# Designing an antibody against integration host factor subunit alpha

The surface covered by this antibody Fv lay on two helices of integration host factor subunit alpha and the short loop between them. It mixed exposed leucines and a tyrosine with charged side chains and loop backbone. All structures and changes in binding came from computation, and none was measured.

Target sequence: MGALTKAEIAERLYEELGLNKREAKELVELFFEEIRQALEHNEQVKLSGFGNFDLRDKRQRPGRNPKTGEEIPITARRVVTFRPGQKLKARVEAYAGTKS

Starting design: VH: QVQLQESGPGLVKPSETLSLTCTVSGGSISAKKVFWGWIRQPPGKGLEWIGSIFLNILRIYNPSLKSRVTISVDTSKNQFSLKMNSMTAADTAVYYCARLYSYKSEKSGDIVVRYFDYWGQGTLVTVSS VL: QSALTQPPSVSGAPGQRVAISCTGSSAFTGGYNLVHWYQQLPRTAPKLLIYGTNKRPSGVPDRFSGSQSGTSASLVITGLQPEDEADYFCQSYDNSLNAEVFGTGTKVTVL

Here is the predicted structure of the unmutated complex.
Amino acid sequence: MGALTKAEIAERLYEELGLNKREAKELVELFFEEIRQALEHNEQVKLSGFGNFDLRDKRQRPGRNPKTGEEIPITARRVVTFRPGQKLKARVEAYAGTKS
Amino acid sequence: QVQLQESGPGLVKPSETLSLTCTVSGGSISAKKVFWGWIRQPPGKGLEWIGSIFLNILRIYNPSLKSRVTISVDTSKNQFSLKMNSMTAADTAVYYCARLYSYKSEKSGDIVVRYFDYWGQGTLVTVSS
Amino acid sequence: QSALTQPPSVSGAPGQRVAISCTGSSAFTGGYNLVHWYQQLPRTAPKLLIYGTNKRPSGVPDRFSGSQSGTSASLVITGLQPEDEADYFCQSYDNSLNAEVFGTGTKVTVL
Repeated sequence: MGALTKAEIAERLYEELGLNKREAKELVELFFEEIRQALEHNEQVKLSGFGNFDLRDKRQRPGRNPKTGEEIPITARRVVTFRPGQKLKARVEAYAGTKS
Repeated sequence: QVQLQESGPGLVKPSETLSLTCTVSGGSISAKKVFWGWIRQPPGKGLEWIGSIFLNILRIYNPSLKSRVTISVDTSKNQFSLKMNSMTAADTAVYYCARLYSYKSEKSGDIVVRYFDYWGQGTLVTVSS
Repeated sequence: QSALTQPPSVSGAPGQRVAISCTGSSAFTGGYNLVHWYQQLPRTAPKLLIYGTNKRPSGVPDRFSGSQSGTSASLVITGLQPEDEADYFCQSYDNSLNAEVFGTGTKVTVL
């Protein structure tokens, strides 16, 4: 139904910390901005106990228009992937067998 | 109880950068309801807030000084620091570090009460050739 | 930049009552910004005297009291003592500037 949002994370930080709502929102934005900037500069992001963000550069390669057969190159691009860590995986898998 | 002590040079040349450190003892610099702040007082004049920092993440600066001020935290040394670029004679002042305690008002969760409960002794910084 | 305005000086004889005003139009807008007071004895660092408008930290005598209404706050000293001769500063948070703001300061003289 509802997804966890940055606004909801900020509200919980606001409740736990001595920050006003503007400061709590800014704290969340700064956290994700650091992640964005690391990825922009081709740096891996490793979040202990949570997971890793990795980068892959995909090179330009041949391709074809499936309708016409026309040769159209697939352009180079950078792709971000997320790999959950062991602790995160274990917590998600434990749901099936327990009442939380 | 929490104690704060400023350290750094007492004399800075015009156009140079001021660098001060505040050492915190008797409490953690990483406390959840605390900002760490710098305030200055020119001789015979009033108090001017320079800026505050929460952990090593959220920095809030006096708008009139923002372009030349950086505040940082060193958690491993339980210290925070002030760097101020392009010093002039008008920047001659006693510089204080202080703890800014912050909590939500009992009357409304939207009201944040924020005050300086512990101060360092202050250090005079003179800007002179 | 916003400022909190205080009288430059007030005076009273020992045992008398003095009051110090702290006025700021933007700092108190909306009623959410509480005023705090600091005492600065000669050649010393400021010390917290009143927080949250009217609360005294441990060790501050009850002859010091604070109040706040509208765009103005007041610090009152009753039973004035010679050791109360100091500079007094109010402070609050200015929401429009996202800034901590100190008052202009008031020198209390004990006659």

HC and LC mark the antibody's heavy and light chains, each numbered sequentially rather than by an antibody scheme. Residues without a chain label belong to the target.

## 1. HC L58->F + HC K104->M + HC G109->D + HC D110->Y

With these four mutations, predicted affinity decreased relative to the starting design. In CDR-H2, HC F58 lay against E23 and E26 as the leucine had. In CDR-H3, HC M104 offered only packing where lysine had hydrogen-bonded to the backbone of Y14 and E15. HC D109 and HC Y110 gave up hydrogen bonds to Y14, and the salt bridge from HC D110 to K21 disappeared. These polar losses probably hurt, although no single mutation could be blamed.

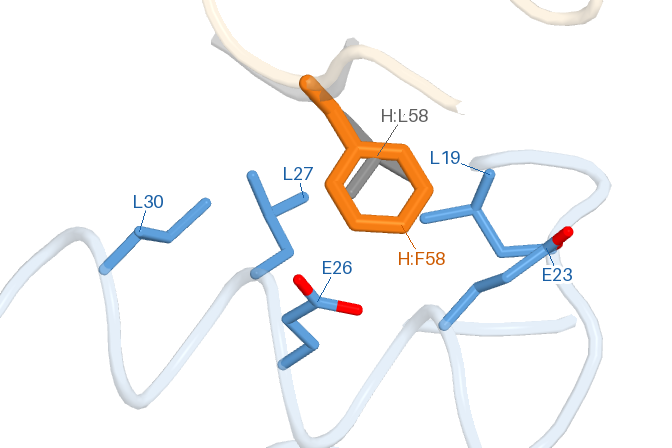
HC L58->F beside E23 and E26, with the old side chain gray, the new one orange and target residues blue. Only one of the repeated predictions is pictured each time, with dashes for its possible hydrogen bonds; some don't hold up in repeat predictions, and the text doesn't count them.

## 2. HC K33->R + LC Y93->F

This pair left predicted binding about the same, and the starting design was kept. HC R33 in CDR-H1 remained peripheral, grazing E16 and G18. LC F93 in CDR-L3 lacked the hydroxyl that had bonded to R22, suggesting that this bond contributed little.

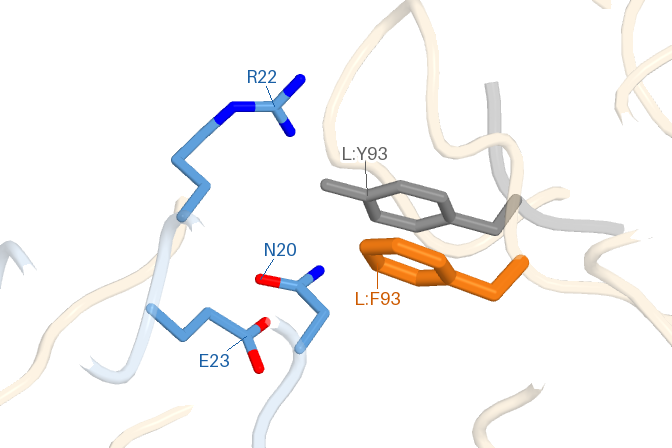
LC Y93->F with N20, R22 and E23.

## 3. HC F35->Y

The modelled interface deteriorated with HC F35->Y. The CDR-H1 ring still packed against L19, and its new hydroxyl even hydrogen-bonded to E23. A polar group must shed water to enter an interface, and beside a leucine that cost may have exceeded the bond's value.

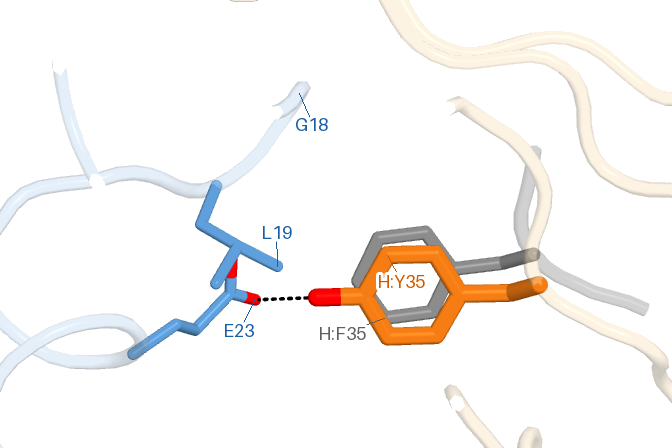
HC F35->Y among G18, L19 and E23.

## 4. HC F35->Y + HC L58->K + HC D110->L + LC N98->R

This variant came out far behind the starting design in the prediction. It could not be placed reliably on the target, so its contacts were unknown. Among the possible causes, leucine could not reproduce the salt bridge from HC D110 to K21, and LC R98 put a positive charge where asparagine had bonded to the positive R22.

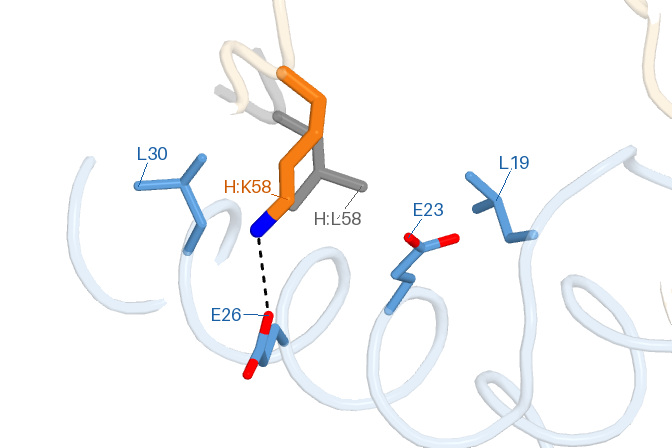
HC L58->K with L19, E23, E26 and L30.

## 5. HC V34->Y

HC V34->Y was predicted to boost binding and became the best design so far. Neither side chain at this CDR-H1 position made steady contact with the target. Elsewhere, HC K104 gained a hydrogen bond to the L19 backbone, while HC I57 left L27 and HC D110 lost its K21 salt bridge and its backbone bond to Y14. The larger ring may have adjusted neighboring loops, but the contacts did not explain the gain.

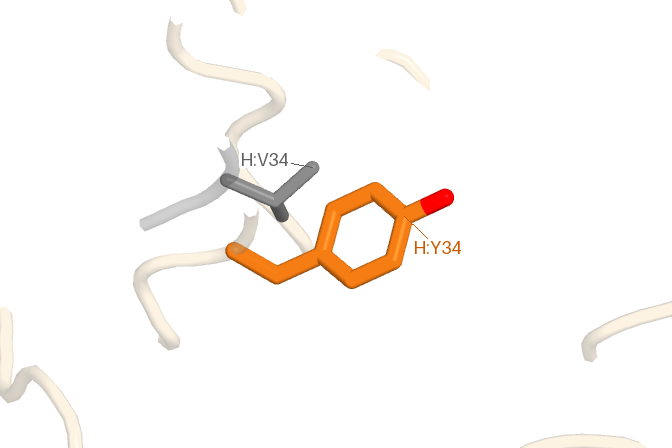
HC V34->Y, with no target residue near enough to draw.

## 6. HC K104->L

Against the new best design, HC K104->L was expected to reduce affinity. Lysine had rested on Y14 while hydrogen-bonding to the backbone of Y14 and L19. Leucine packed against Y14 and E15 but had no amino group to offer backbone carbonyls, and HC G109 and HC D110 also lost their bonds to Y14. A new salt bridge from HC K32 to E16 apparently did not compensate.

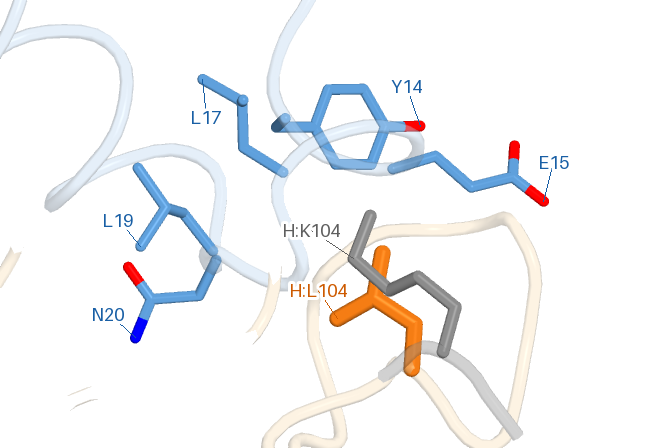
HC K104->L near Y14, E15 and L19.

## 7. HC F54->V + HC Y103->P + HC G109->P + HC D110->E

Predicted affinity decreased sharply for this combination. HC F54 in CDR-H2 had spanned L17, L19 and L27, whereas the smaller valine reached only L19. In CDR-H3, HC P103 made no steady contact, HC P109 and HC E110 lacked their predecessors' hydrogen bonds to Y14, and HC K104 lost its hold on Y14 and L19. Hydrophobic coverage and polar anchoring declined together, so their effects could not be separated.

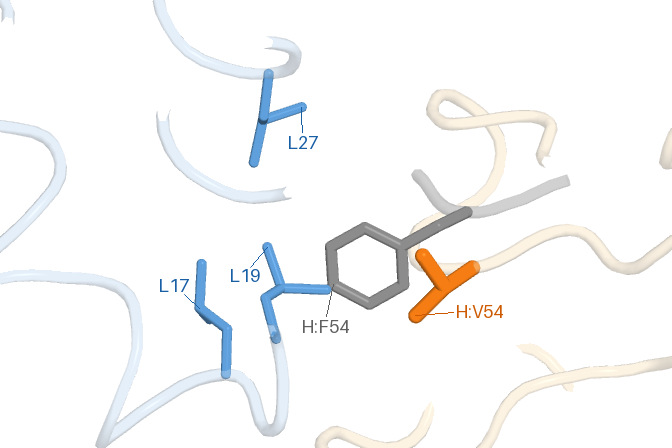
HC F54->V facing L17, L19 and L27.

## 8. HC S102->L

HC S102->L was predicted to diminish binding. The small CDR-H3 serine had hydrogen-bonded to the backbone of G18. Leucine packed against G18 and L19 instead, while HC K104 and HC R114 also lost backbone bonds to this loop. The bulkier side chain probably crowded a site suited to close polar contact.

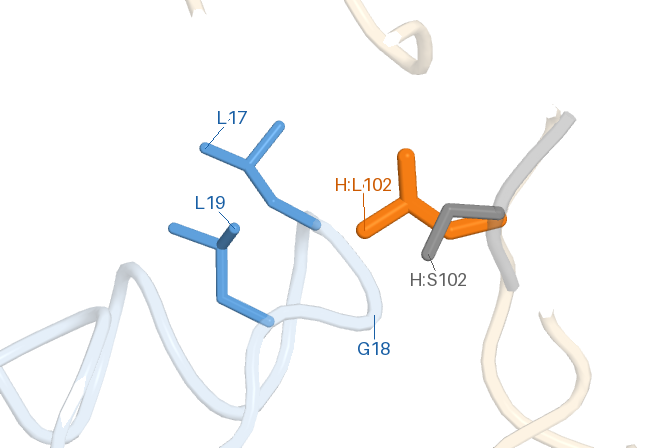
HC S102->L beside L17, G18 and L19.

## 9. HC L58->V + HC R114->K

With this pair the modelled interface deteriorated greatly, and no dependable binding arrangement emerged. HC L58 had packed against E23 and E26, while HC R114 in CDR-H3 had linked the G18 backbone to the E23 carboxylate. Lysine kept the charge but lacked arginine's broad, branched hydrogen-bonding group, and valine had less reach than leucine. Either difference could have mattered.

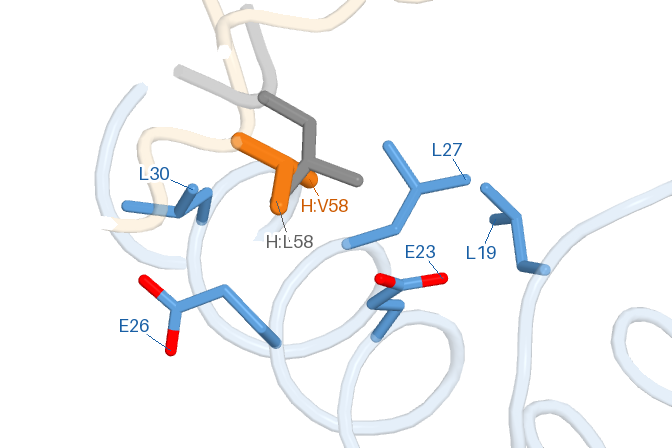
HC L58->V with E23, E26 and nearby target leucines.

## 10. LC Y93->K

LC Y93->K made no appreciable difference to predicted affinity and was not retained. In the best design so far, the tyrosine only brushed N20 and E23, and lysine did likewise, forming no salt bridge. Together with the earlier phenylalanine, this suggested a tolerant position.

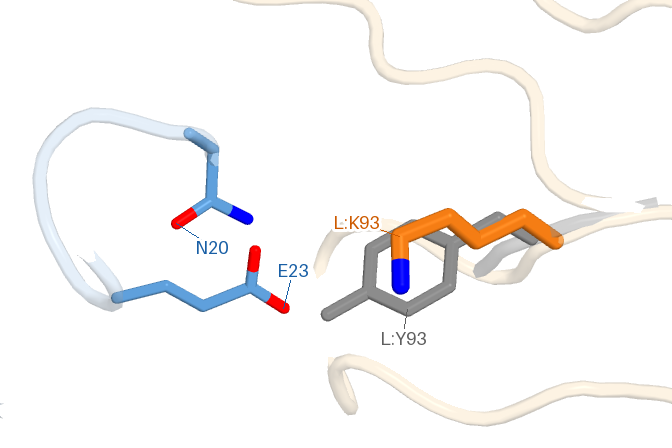
LC Y93->K near N20 and E23.

## 11. HC F54->P + HC Y103->F

These mutations came out behind in the prediction. HC P54 gave up the packing on L17 and L27 and scarcely reached L19, and HC K104 lost its bond to the L19 backbone. HC F103 skimmed G18 just as tyrosine had, making removal of the ring at HC position 54 the likelier cause, though it was not tested alone.

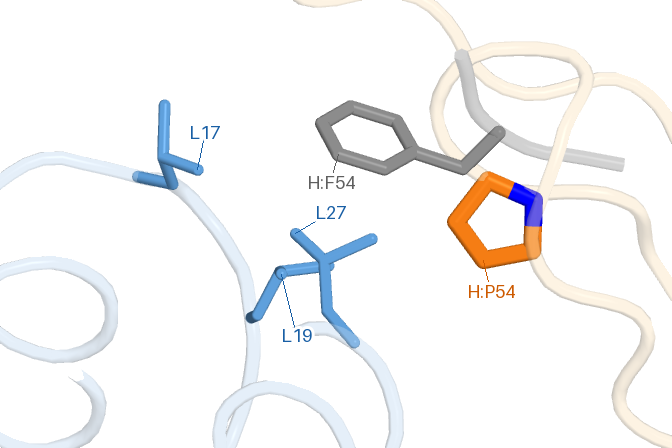
HC F54->P opposite L17, L19 and L27.

## 12. HC G109->R + HC R114->S

This variant was expected to reduce affinity severely. Its placement on the target was too uncertain to assign contacts. HC G109 had bonded to Y14 through its backbone, which arginine might still do, but serine was too short and uncharged to replace HC R114 between G18 and E23. As in variant 9, a large predicted loss accompanied the replacement of HC R114, again alongside another mutation.

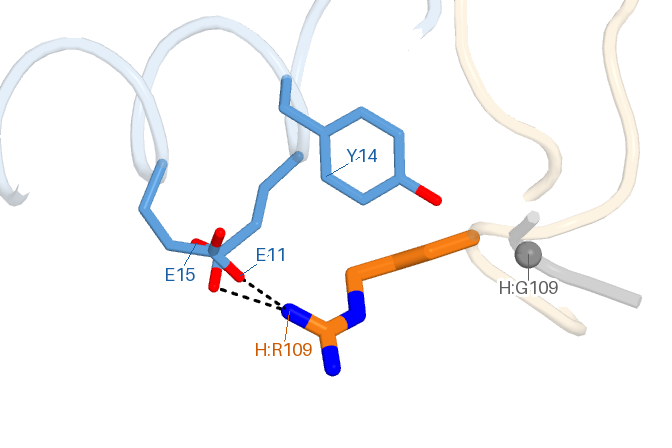
HC G109->R with E11, Y14 and E15.

## 13. HC I60->N + HC G109->P

Predicted affinity increased, and this pair joined HC Y34 in the best design so far. In CDR-H2, isoleucine had merely packed against E23, whereas HC N60 hydrogen-bonded to R22 and E23. An amide can both donate and accept hydrogen bonds, which plausibly suited these opposite charges. HC P109 kept a backbone bond to Y14, and HC I57 reached E34, although HC K104 lost its bond to L19. Neither mutation could be credited separately.

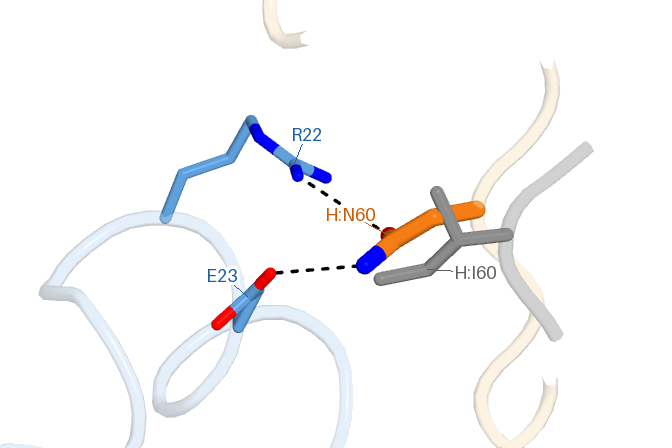
HC I60->N beside R22 and E23.

## 14. HC I111->Y

HC I111->Y fell behind the updated best design in the prediction. This CDR-H3 position had no steady target contact before or after. However, HC N60 lost its bond to R22, HC K104 lost its bond to the Y14 backbone, and HC I57 shifted from E34 to L27, suggesting an indirect disturbance.

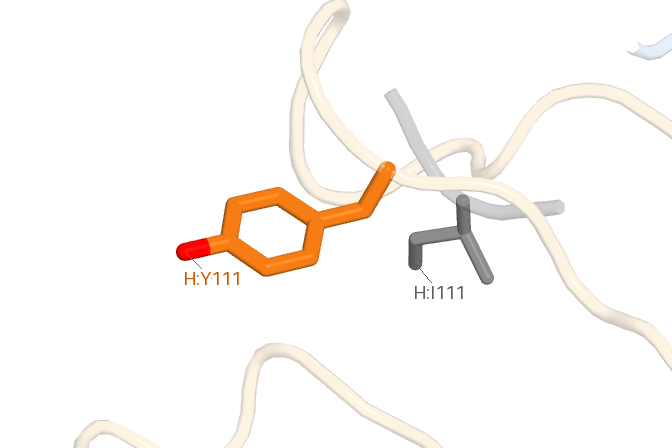
HC I111->Y, with no target residue within drawing range.

## 15. HC A31->S + HC N56->G + HC P109->R + LC Y93->H

The modelled interface improved, and all four mutations were kept. HC positions 31 and 56 stayed clear of the target. HC R109 and LC H93 gave up hydrogen bonds to Y14 and N20, respectively. Meanwhile, HC K32 packed on L17, HC K104 regained the L19 backbone, and HC D110 bonded to Y14 through its own backbone. The benefit may have come from loop repositioning, since the mutated residues gained no contacts themselves. The result also showed that arginine could be tolerated at HC position 109, strengthening the suspicion against HC R114->S in variant 12.

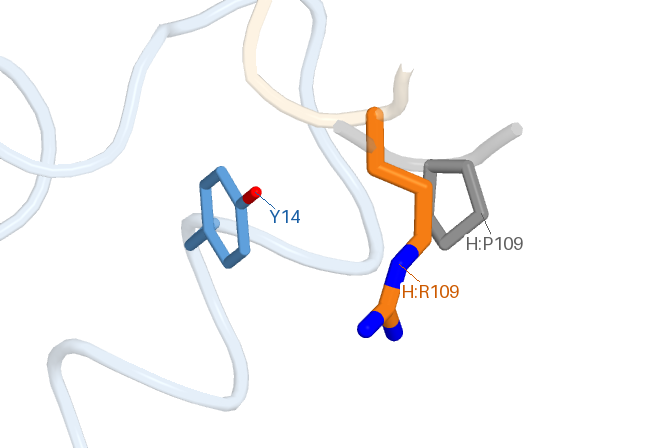
HC P109->R near Y14.

## What the target wants from a binder

Variant 15 was the best overall, carrying HC A31->S + HC V34->Y + HC N56->G + HC I60->N + HC G109->R + LC Y93->H. Its predicted binding was far better than that of the starting design, with moderate confidence in the modelled interface.

Final design: VH: QVQLQESGPGLVKPSETLSLTCTVSGGSISSKKYFWGWIRQPPGKGLEWIGSIFLGILRNYNPSLKSRVTISVDTSKNQFSLKMNSMTAADTAVYYCARLYSYKSEKSRDIVVRYFDYWGQGTLVTVSS VL: QSALTQPPSVSGAPGQRVAISCTGSSAFTGGYNLVHWYQQLPRTAPKLLIYGTNKRPSGVPDRFSGSQSGTSASLVITGLQPEDEADYFCQSHDNSLNAEVFGTGTKVTVL

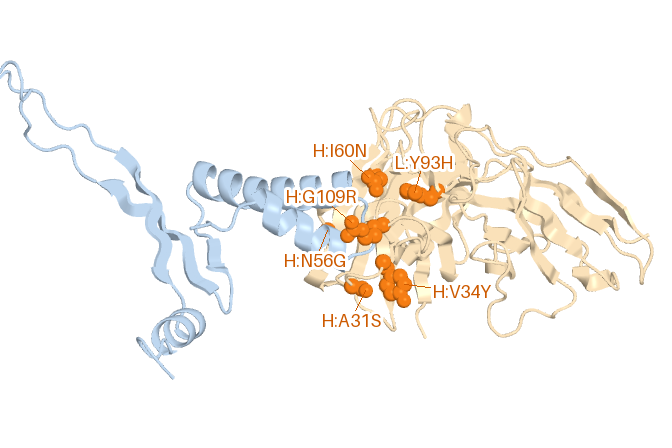
The final complex, with the target pale blue, the binder pale orange and side chains that differ from the start as orange spheres.

The predictions favored nonpolar rings over the target's exposed leucines, with HC F35 on L19 and HC F54 across L17 and L19. Around the backbone of Y14, G18 and L19, they favored hydrogen-bond donors: a small serine at HC 102, a long lysine at HC 104 and an arginine at HC 114 that also paired with E23. Leucine at HC 58, asparagine at HC 60 and aspartate at HC 110 completed the preferred set, although the evidence for these, HC F54 and HC R114 came only from combined mutations.

LC 93 and HC 109 accepted varied side chains, while positions without direct contact, such as HC 34 and HC 111, could still shift predicted affinity either way. The changes to avoid, according to the predictions, were adding a hydroxyl at HC 35, shrinking HC F54, replacing HC R114, and trading hydrogen bonds to the target's backbone for hydrophobic bulk.